A protein surface that mixes greasy and polar side chains poses a double problem: a binder must cover the hydrocarbon without stranding the polar groups that lose their water along with it. The site examined here, on a viral endonuclease V, was such a surface, with leucines and a methionine lying among polar residues on helices and loops. The binder was a nanobody, numbered here sequentially along its chain rather than by an antibody convention.

Target sequence: MTRVNTIDPTLLLDQHLTREYQEITRVSTLARPYTAKDRVPKAYTLGTGHVIFFYDKGEFLRKRCELLYAECIRRGFNVEYKEYRAHPNGMNKDWQPSMSDHLVNLQRLQEKLDMKPDWYRYLREDLNDPHHYENLPLLVRL

Starting nanobody: QVQLVESGGGLVQPGRSLRLSCAASGYSLSGLHLAWYRQAPGKQRELVASINALGRAYYADSVKGRFTISRDNGKNTVYLQMNSLKPEDTAVYYCNVIGANYWGQGTQVTVSS

Predicted complex (target, then binder):
């Protein structure tokens, strides 16, 4: 499932960062049959309606796609630059996540980290590597 | 509306103890990694202690052995037990979810003879 995060890309675990970058442009494709009279959900959620919520938020997604790319390059991942295509019919609003929207993402990220601590990496290194641990953002420390 | 409210600060003599509380409303702290920070006048806010969802705690070297962070998910509250207080511990103390960009008013701790 395509999932758009609100967390600063520099704080994302490698697997979450690269997956979001790879998937974010799918929202532009999925929004193409959508029209201005169609309703989008009013609330950001991580479940049903998550992708549809973004169908009128092309400007937010464009900016986020740029930030995700920059962080992937900073970490040394070999990714292609992908221009985020504008949504049709002027559906290119920006969006400012609320405090509760951000907390939903922090909770989900921290739950996933706690469930699979040995699978995740940051800056291409294991989270338990003693040479790397003190350089980890606090959000991703075990 | 999400709020984090710190309490339990006060003026105490060196060597004494205080227990800080941080109650959250509008959002569950369960599953979140939580922290206490402090900010002395003219200094940047610094991490004091953190606790993950499994109860593992981290402490700054300056407080290790004297402070204990704990959580009570049923009360949606995080605590900081501060023992053997020193004048250097004087600061406004804040709690937060790790990674969050909002701050409450904090609670003042003053350690002075």
């Amino acid at each position: 499932m395509t999932r758009v995060n609100t967390i600063d890309p520099t704080l994302l675990l490698d697997q979450h960062l690269t997956r979001e970058y790879q998937e974010i442009t799918r929202v532009s494709t999925l929004a193409r049959p959508y029209t201005a009279k169609d309703r989008v959900p009013k609330a950001y959620t991580l479940g049903t309606g998550h992708v549809i919520f973004f169908y009128d938020k092309g400007e937010f997604l464009r900016k986020r796609c740029e930030l995700l790319y920059a962080e992937c390059i900073r970490r040394g991942f070999n990714v292609e630059y992908k221009e985020y295509r504008a949504h049709p019919n002027g559906m290119n609003k920006d969006w400012q996540p609320s405090m509760s929207d951000h907390l939903v993402n922090l909770q989900r990220l921290q739950e996933k980290l706690d469930m699979k601590p040995d699978w995740y990496r940051y800056l291409r290194e294991d989270l338990n590597d003693p040479h790397h641990y003190e350089n980890l953002p606090l959000l991703v420390r075990l | 509306q999400v709020q984090l409210v710190e309490s339990g600060g006060g003026l105490v003599q060196p060597g004494r103890s205080l227990r800080l509380s941080c109650a959250a409303s509008g959002y569950s702290l369960s599953g979140l990694h939580l922290a206490w920070y402090r900010q002395a006048p003219g200094k940047q806010r610094e991490l004091v202690a953190s606790i993950n969802a499994l109860g593992r705690a981290y402490y700054a070297d300056s407080v290790k052995g004297r402070f204990t962070i704990s959580r009570d998910n049923g009360k949606n509250t995080v605590y900081l037990q501060m023992n053997s207080l020193k004048p250097e511990d004087t600061a406004v103390y804040y709690c937060n979810v790790i990674g969050a960009n909002y701050w409450g008013q904090g609670t003042q701790v003053t350690v002075s003879s």

All structures, and all gains, losses and neutral effects, were computed rather than measured. Each mutant was built from and compared with the best design so far, called the parent. Substitutions always refer to the nanobody.

In the starting model, the nanobody's Val2, Tyr27, Leu32, His33, Val97 and Tyr102 lay against the target helix that carries Met99, Leu103 and Gln110. Its Leu47 and Ile98 met a target loop containing Leu138 and Leu139.

When introduced into this binder, Tyr102Arg was predicted to impair binding severely. The CDR3 tyrosine had rested on the target's Met99, whereas the mutant could not be placed reliably on the target. A flexible, charged side chain was probably a poor replacement for an aromatic face against methionine.

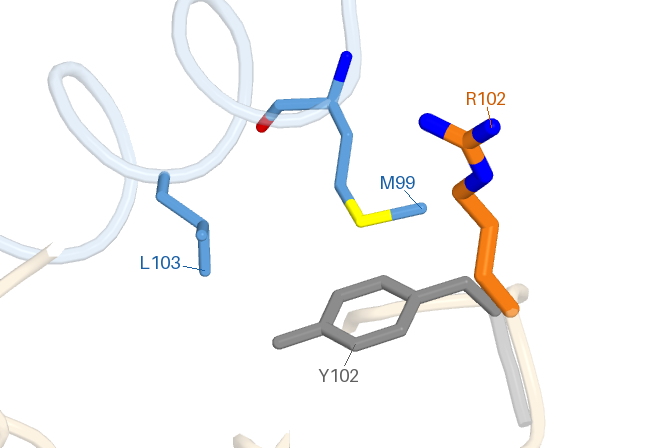
Tyr102Arg overlaid on the parent pose near target Met99 and Leu103, with the old side chain gray, the new one orange and target residues blue, as in all close-ups. Throughout, dashed lines are the polar contacts of just the one model drawn; a bond that most other predictions lack is treated as absent in the text.

The computed effect of Arg56Leu on binding was strongly detrimental. This CDR2 arginine had only grazed the target's Leu142, yet without it no dependable complex emerged. So light a contact did not explain the loss, although the arginine's charge or hydrogen-bonding capacity may have mattered.

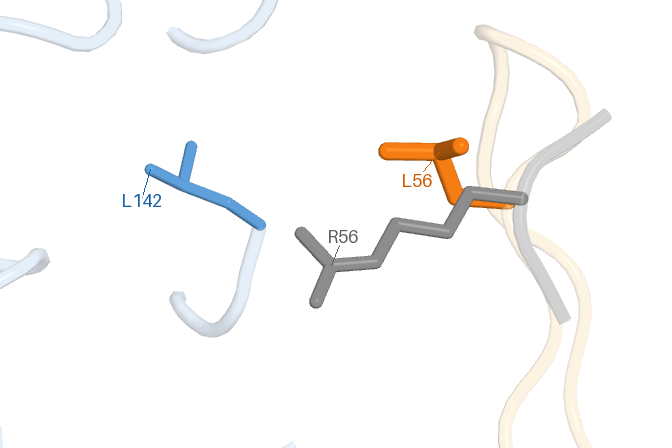
Arg56Leu overlaid on the parent pose beside target Leu142.

The prediction for Tyr58Trp was essentially no change. The CDR2 tyrosine had made no consistent contact, and the larger indole merely brushed the target's Leu138 and Arg141, apparently burying too little surface to matter. The starting design remained the parent.

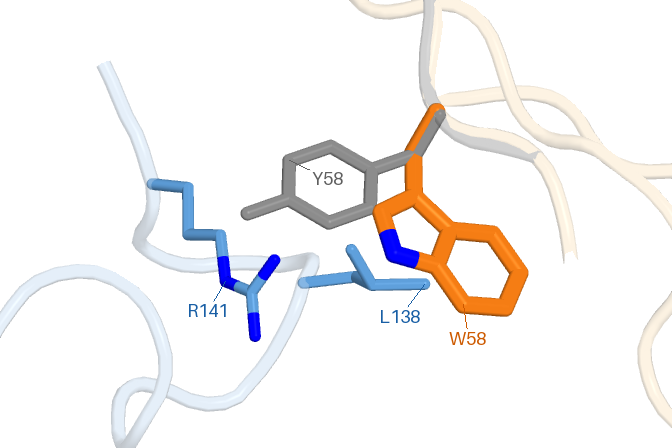
Tyr58Trp near target Leu138 and Arg141, with the parent overlaid on the new pose.

For Ser30Asp/Gly99Ser/Tyr102Gly, the modelled verdict was much worse binding. Ser30 in CDR1 and Gly99 in CDR3 had lightly touched the target's Gln107 and Leu106, respectively, and the mutant had no well-defined position. Stripping the Tyr102 ring from the target's Met99 was a plausible cause, but the substitutions could not be judged separately.

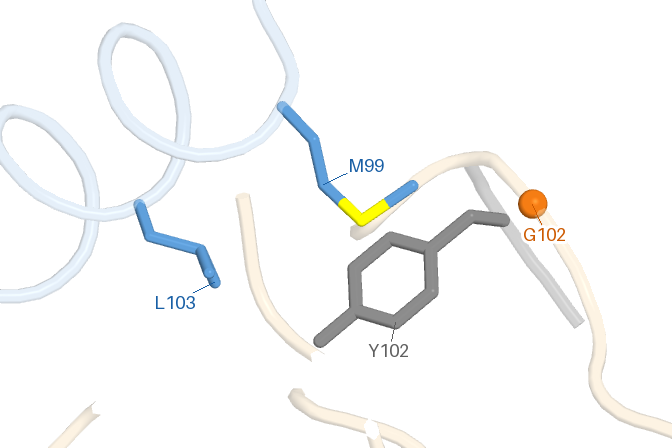
Tyr102Gly overlaid on the parent pose near target Met99 and Leu103.

As a result of Tyr27Arg/Ile98Leu/Gly99Leu, predicted affinity fell sharply. Tyr27 in CDR1 had packed against the target's Leu103 and Val104 while hydrogen bonding to Gln107 and the Leu103 backbone. Ile98 in CDR3 had covered target Leu138 and Leu139. With both altered and the neighboring glycine enlarged, no credible complex formed, and any of these changes could have contributed.

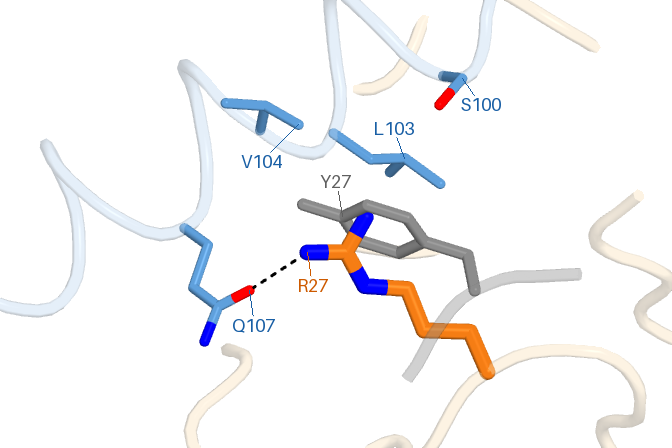
Tyr27Arg with target Ser100, Leu103, Val104 and Gln107.

Introduced alone, Tyr27Glu was predicted to weaken binding greatly, leaving the binding mode unresolved. Glutamate can accept hydrogen bonds, but it has no ring to lay over the target's Leu103 and Val104, and its charge is costly to bury. Tyrosine probably suited this spot by offering a nonpolar face and a polar tip together.

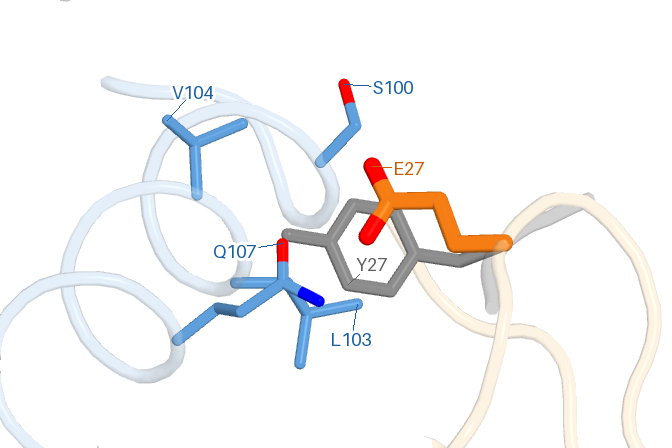
Tyr27Glu overlaid on the parent pose near target Leu103, Val104 and Gln107.

The modelled effect of Gly99Ile was highly unfavorable. The glycine had sat just within reach of the target's Leu106, and the mutant found no convincing fit. Every mutant replacing this glycine fared badly, suggesting that CDR3 lacked room for a side chain there or needed glycine's backbone freedom.

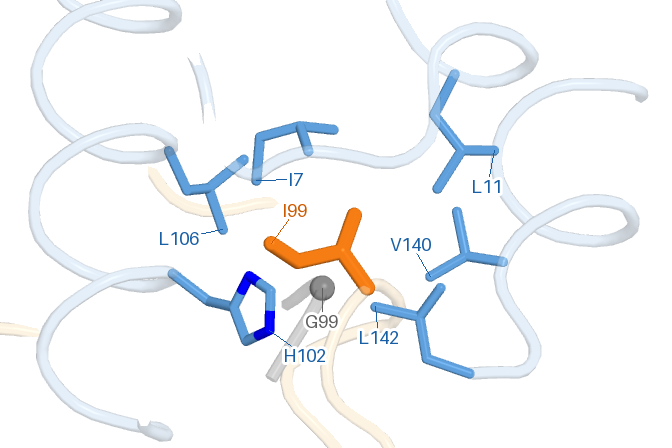
Gly99Ile with target Ile7, Leu11, His102, Leu106, Val140 and Leu142.

The computed call for Arg56Phe was a large loss. The arginine's glancing contact with the target's Leu142 gave way to an uncertain complex. An aromatic ring served no better than leucine had, which again hinted that the arginine's polar end was useful.

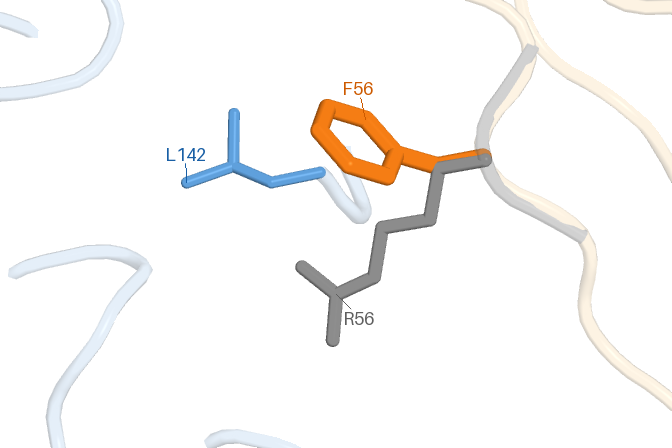
Arg56Phe overlaid on the parent pose beside target Leu142.

For Leu32Phe, the predicted verdict was improved binding. The CDR1 leucine had packed against the target's Leu106 and Gln107, whereas phenylalanine lay against Leu103 and Leu106. Its broad ring probably covered these leucines on successive helical turns more fully. In CDR3, Ala100 also gained contact with target Met99 and His102, and the Asn101 backbone hydrogen bonded to that histidine. This mutant became the parent.

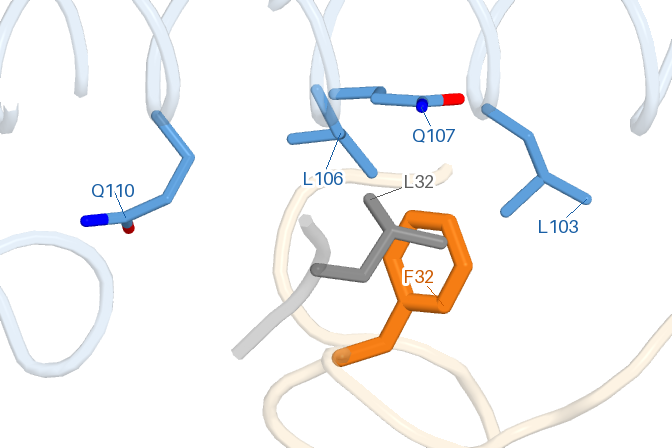
Leu32Phe with target Leu103, Leu106, Gln107 and Gln110.

As a result of Ser50Leu, expected affinity dropped steeply. The small CDR2 serine had just reached the target's Leu138. Although pairing leucine with leucine is usually reasonable chemistry, the mutant could not be positioned with confidence, perhaps because the gap was too narrow.

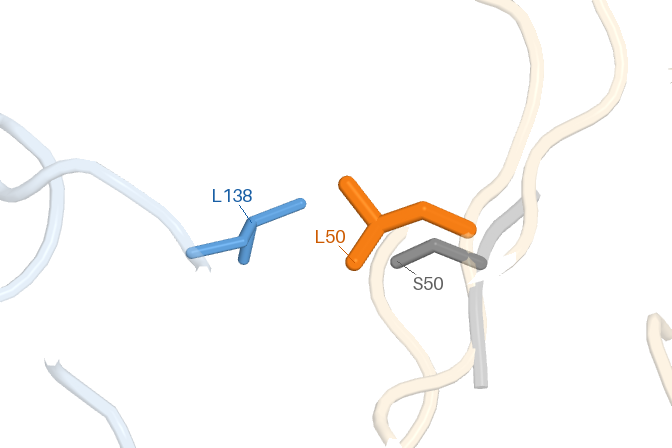
Ser50Leu beside target Leu138.

When placed in CDR3, Ala100Tyr was predicted to impair binding. Alanine had touched the target's Met99 and His102. Tyrosine kept these partners, added Pro97 and Ser98, and formed hydrogen bonds with the backbone of Pro97 and Met99 and, through its own backbone, with His102. However, the nanobody shifted. Its Leu29, Leu54 and Val97 gained contacts, but Tyr58 left target Leu138, Ile98 left target Leu139, and Asn101 lost its hydrogen bond. The local gains apparently did not repay the disturbance elsewhere.

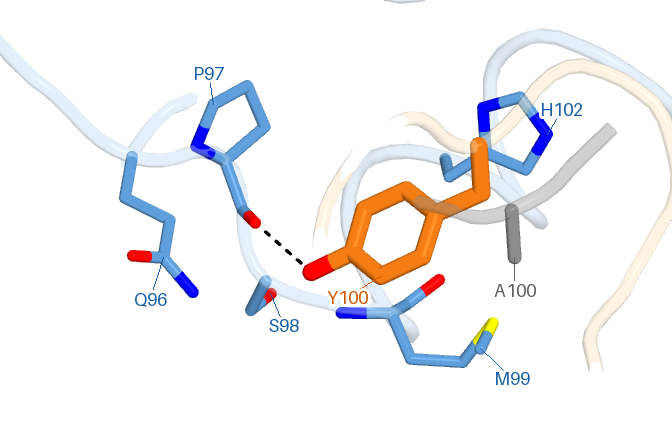
Ala100Tyr with target Gln96, Pro97, Ser98, Met99 and His102.

The computed effect of Arg56Tyr/Tyr58Trp/Tyr102Asn was severely detrimental. In this parent, Arg56 had hydrogen bonded to the backbone of target Leu142, Tyr58 had rested on target Leu138, and Tyr102 had covered target Ser98 and Met99. The mutant adopted no reliable arrangement. Earlier results cast suspicion on positions 56 and 102, although no cause was isolated.

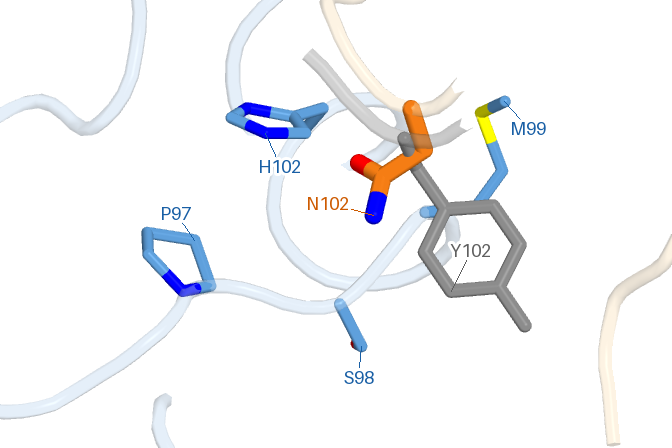
Tyr102Asn with target Pro97, Ser98, Met99 and His102.

The prediction for Ser50Ile was a heavy loss. Serine's slight contact with the target's Leu138 was replaced by no trustworthy interface. Branching nearer the backbone than in leucine did not help, consistent with a shortage of space.

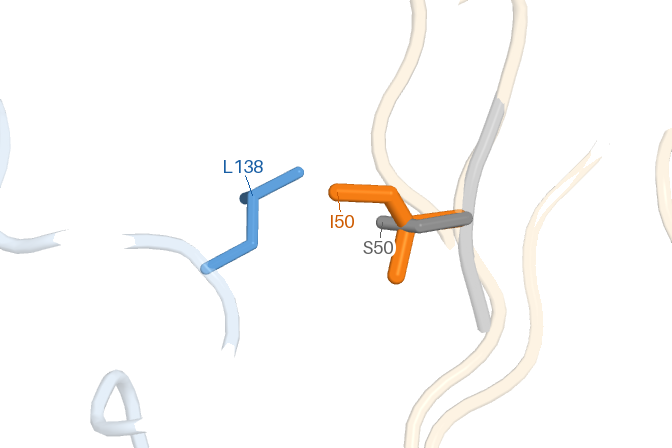
Ser50Ile overlaid on the parent pose beside target Leu138.

For Phe32Ser, the modelled verdict was far weaker binding, with no clear placement on the target. A small hydroxyl side chain could hardly cover the target's Leu103 and Leu106 as the ring had. The order of phenylalanine, leucine and serine suggested that this position rewarded nonpolar surface.

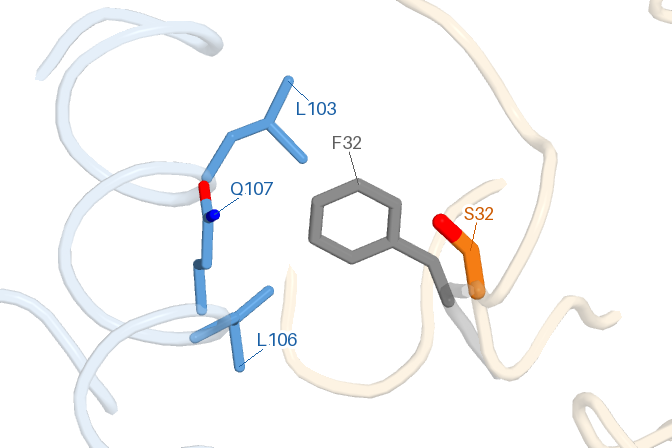
Phe32Ser overlaid on the parent pose near target Leu103, Leu106 and Gln107.

As a result of Ser50Met, predicted affinity decreased greatly, and the complex was again ill defined. Even a flexible, unbranched chain could not replace serine beside the target's Leu138. Added bulk or loss of the hydroxyl could account for all the losses at this position.

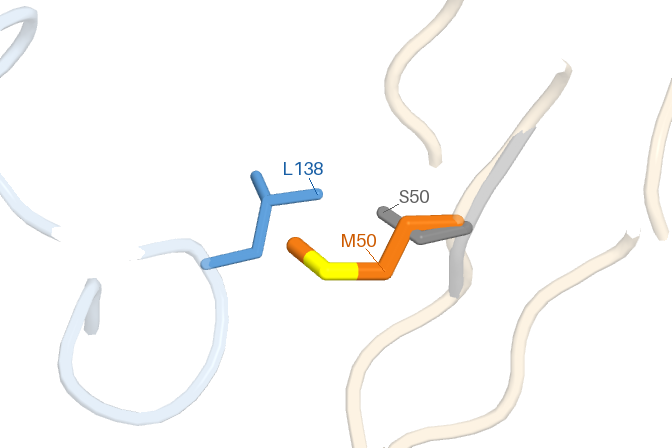
Ser50Met overlaid on the parent pose beside target Leu138.

When introduced into CDR1, His33Val was predicted to improve binding. In the parent, histidine had packed against the target's Leu139 and hydrogen bonded to its backbone. Valine kept only the packing, while the nanobody's Ala100 and Asn101 lost their contacts with target His102. These changes did not explain the gain, though a compact side chain may have fitted more easily against the loop. The substitution was carried forward with Leu32Phe.

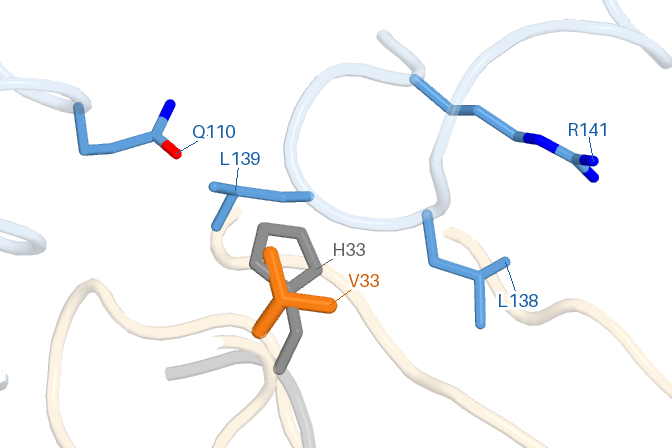
His33Val with target Gln110, Leu138, Leu139 and Arg141.

The computed effect of Val33Thr/Leu54Arg/Tyr58Asp was favorable. Threonine, similar in shape to valine, packed against the target's Leu138 instead of Leu139. In CDR2, Leu54 had lacked a consistent partner, and arginine only skimmed target Leu142. Asp58 retained tyrosine's contact with target Leu138, packed against and hydrogen bonded to Tyr133, and formed a salt bridge with Arg141. The nanobody's Asn52 also gained a hydrogen bond to the Arg141 backbone, and its Arg56 settled against Tyr133. This polar network offered a plausible explanation, but no single substitution could be credited. All were kept.

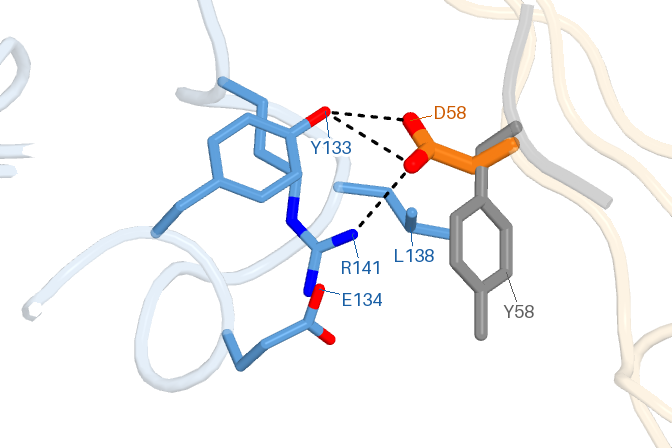
Tyr58Asp with target Tyr133, Glu134, Leu138 and Arg141.

The best design overall thus carried Leu32Phe/His33Thr/Leu54Arg/Tyr58Asp. It was predicted to bind far better than the starting nanobody, and its interface was modelled with confidence.

Final nanobody: QVQLVESGGGLVQPGRSLRLSCAASGYSLSGFTLAWYRQAPGKQRELVASINARGRADYADSVKGRFTISRDNGKNTVYLQMNSLKPEDTAVYYCNVIGANYWGQGTQVTVSS

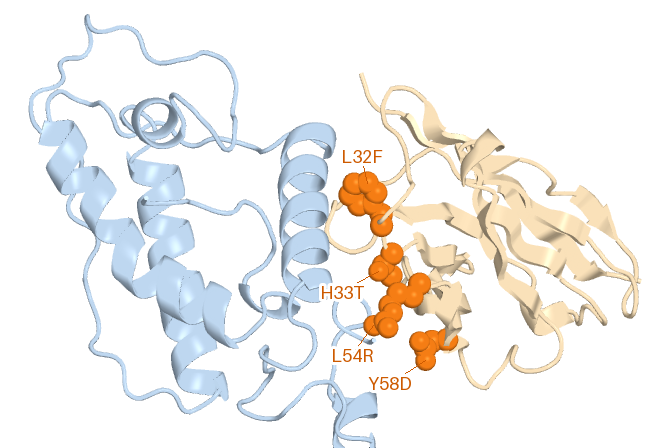
The final complex, with the target pale blue, the nanobody pale orange and side chains that differ from the start as orange spheres.

Along the target helix, the predictions favored aromatic cover: the nanobody's Phe32 over Leu103 and Leu106, its Tyr27 over Leu103 with a hydrogen bond to Gln107, and its Tyr102 on Met99. Binder residues Val2, Leu4, Val97 and Ala100 completed this nonpolar patch. Against the target's Leu138 and Leu139, the models favored a compact valine or threonine at binder position 33 and serine at 50, supported by Leu47 and Ile98.

At the polar rim, the preferred design used the binder's Arg56 to hydrogen bond with target Tyr133 and the Leu142 backbone, Asn52 to engage the Arg141 backbone, and Asp58 to pair with Tyr133 and Arg141, although the aspartate was tested only in combination. The predictions disfavored charged replacements for binder Tyr27 and Tyr102, a small polar residue at 32, nonpolar replacements for Arg56, and bulky side chains in place of Ser50, Gly99 or Ala100.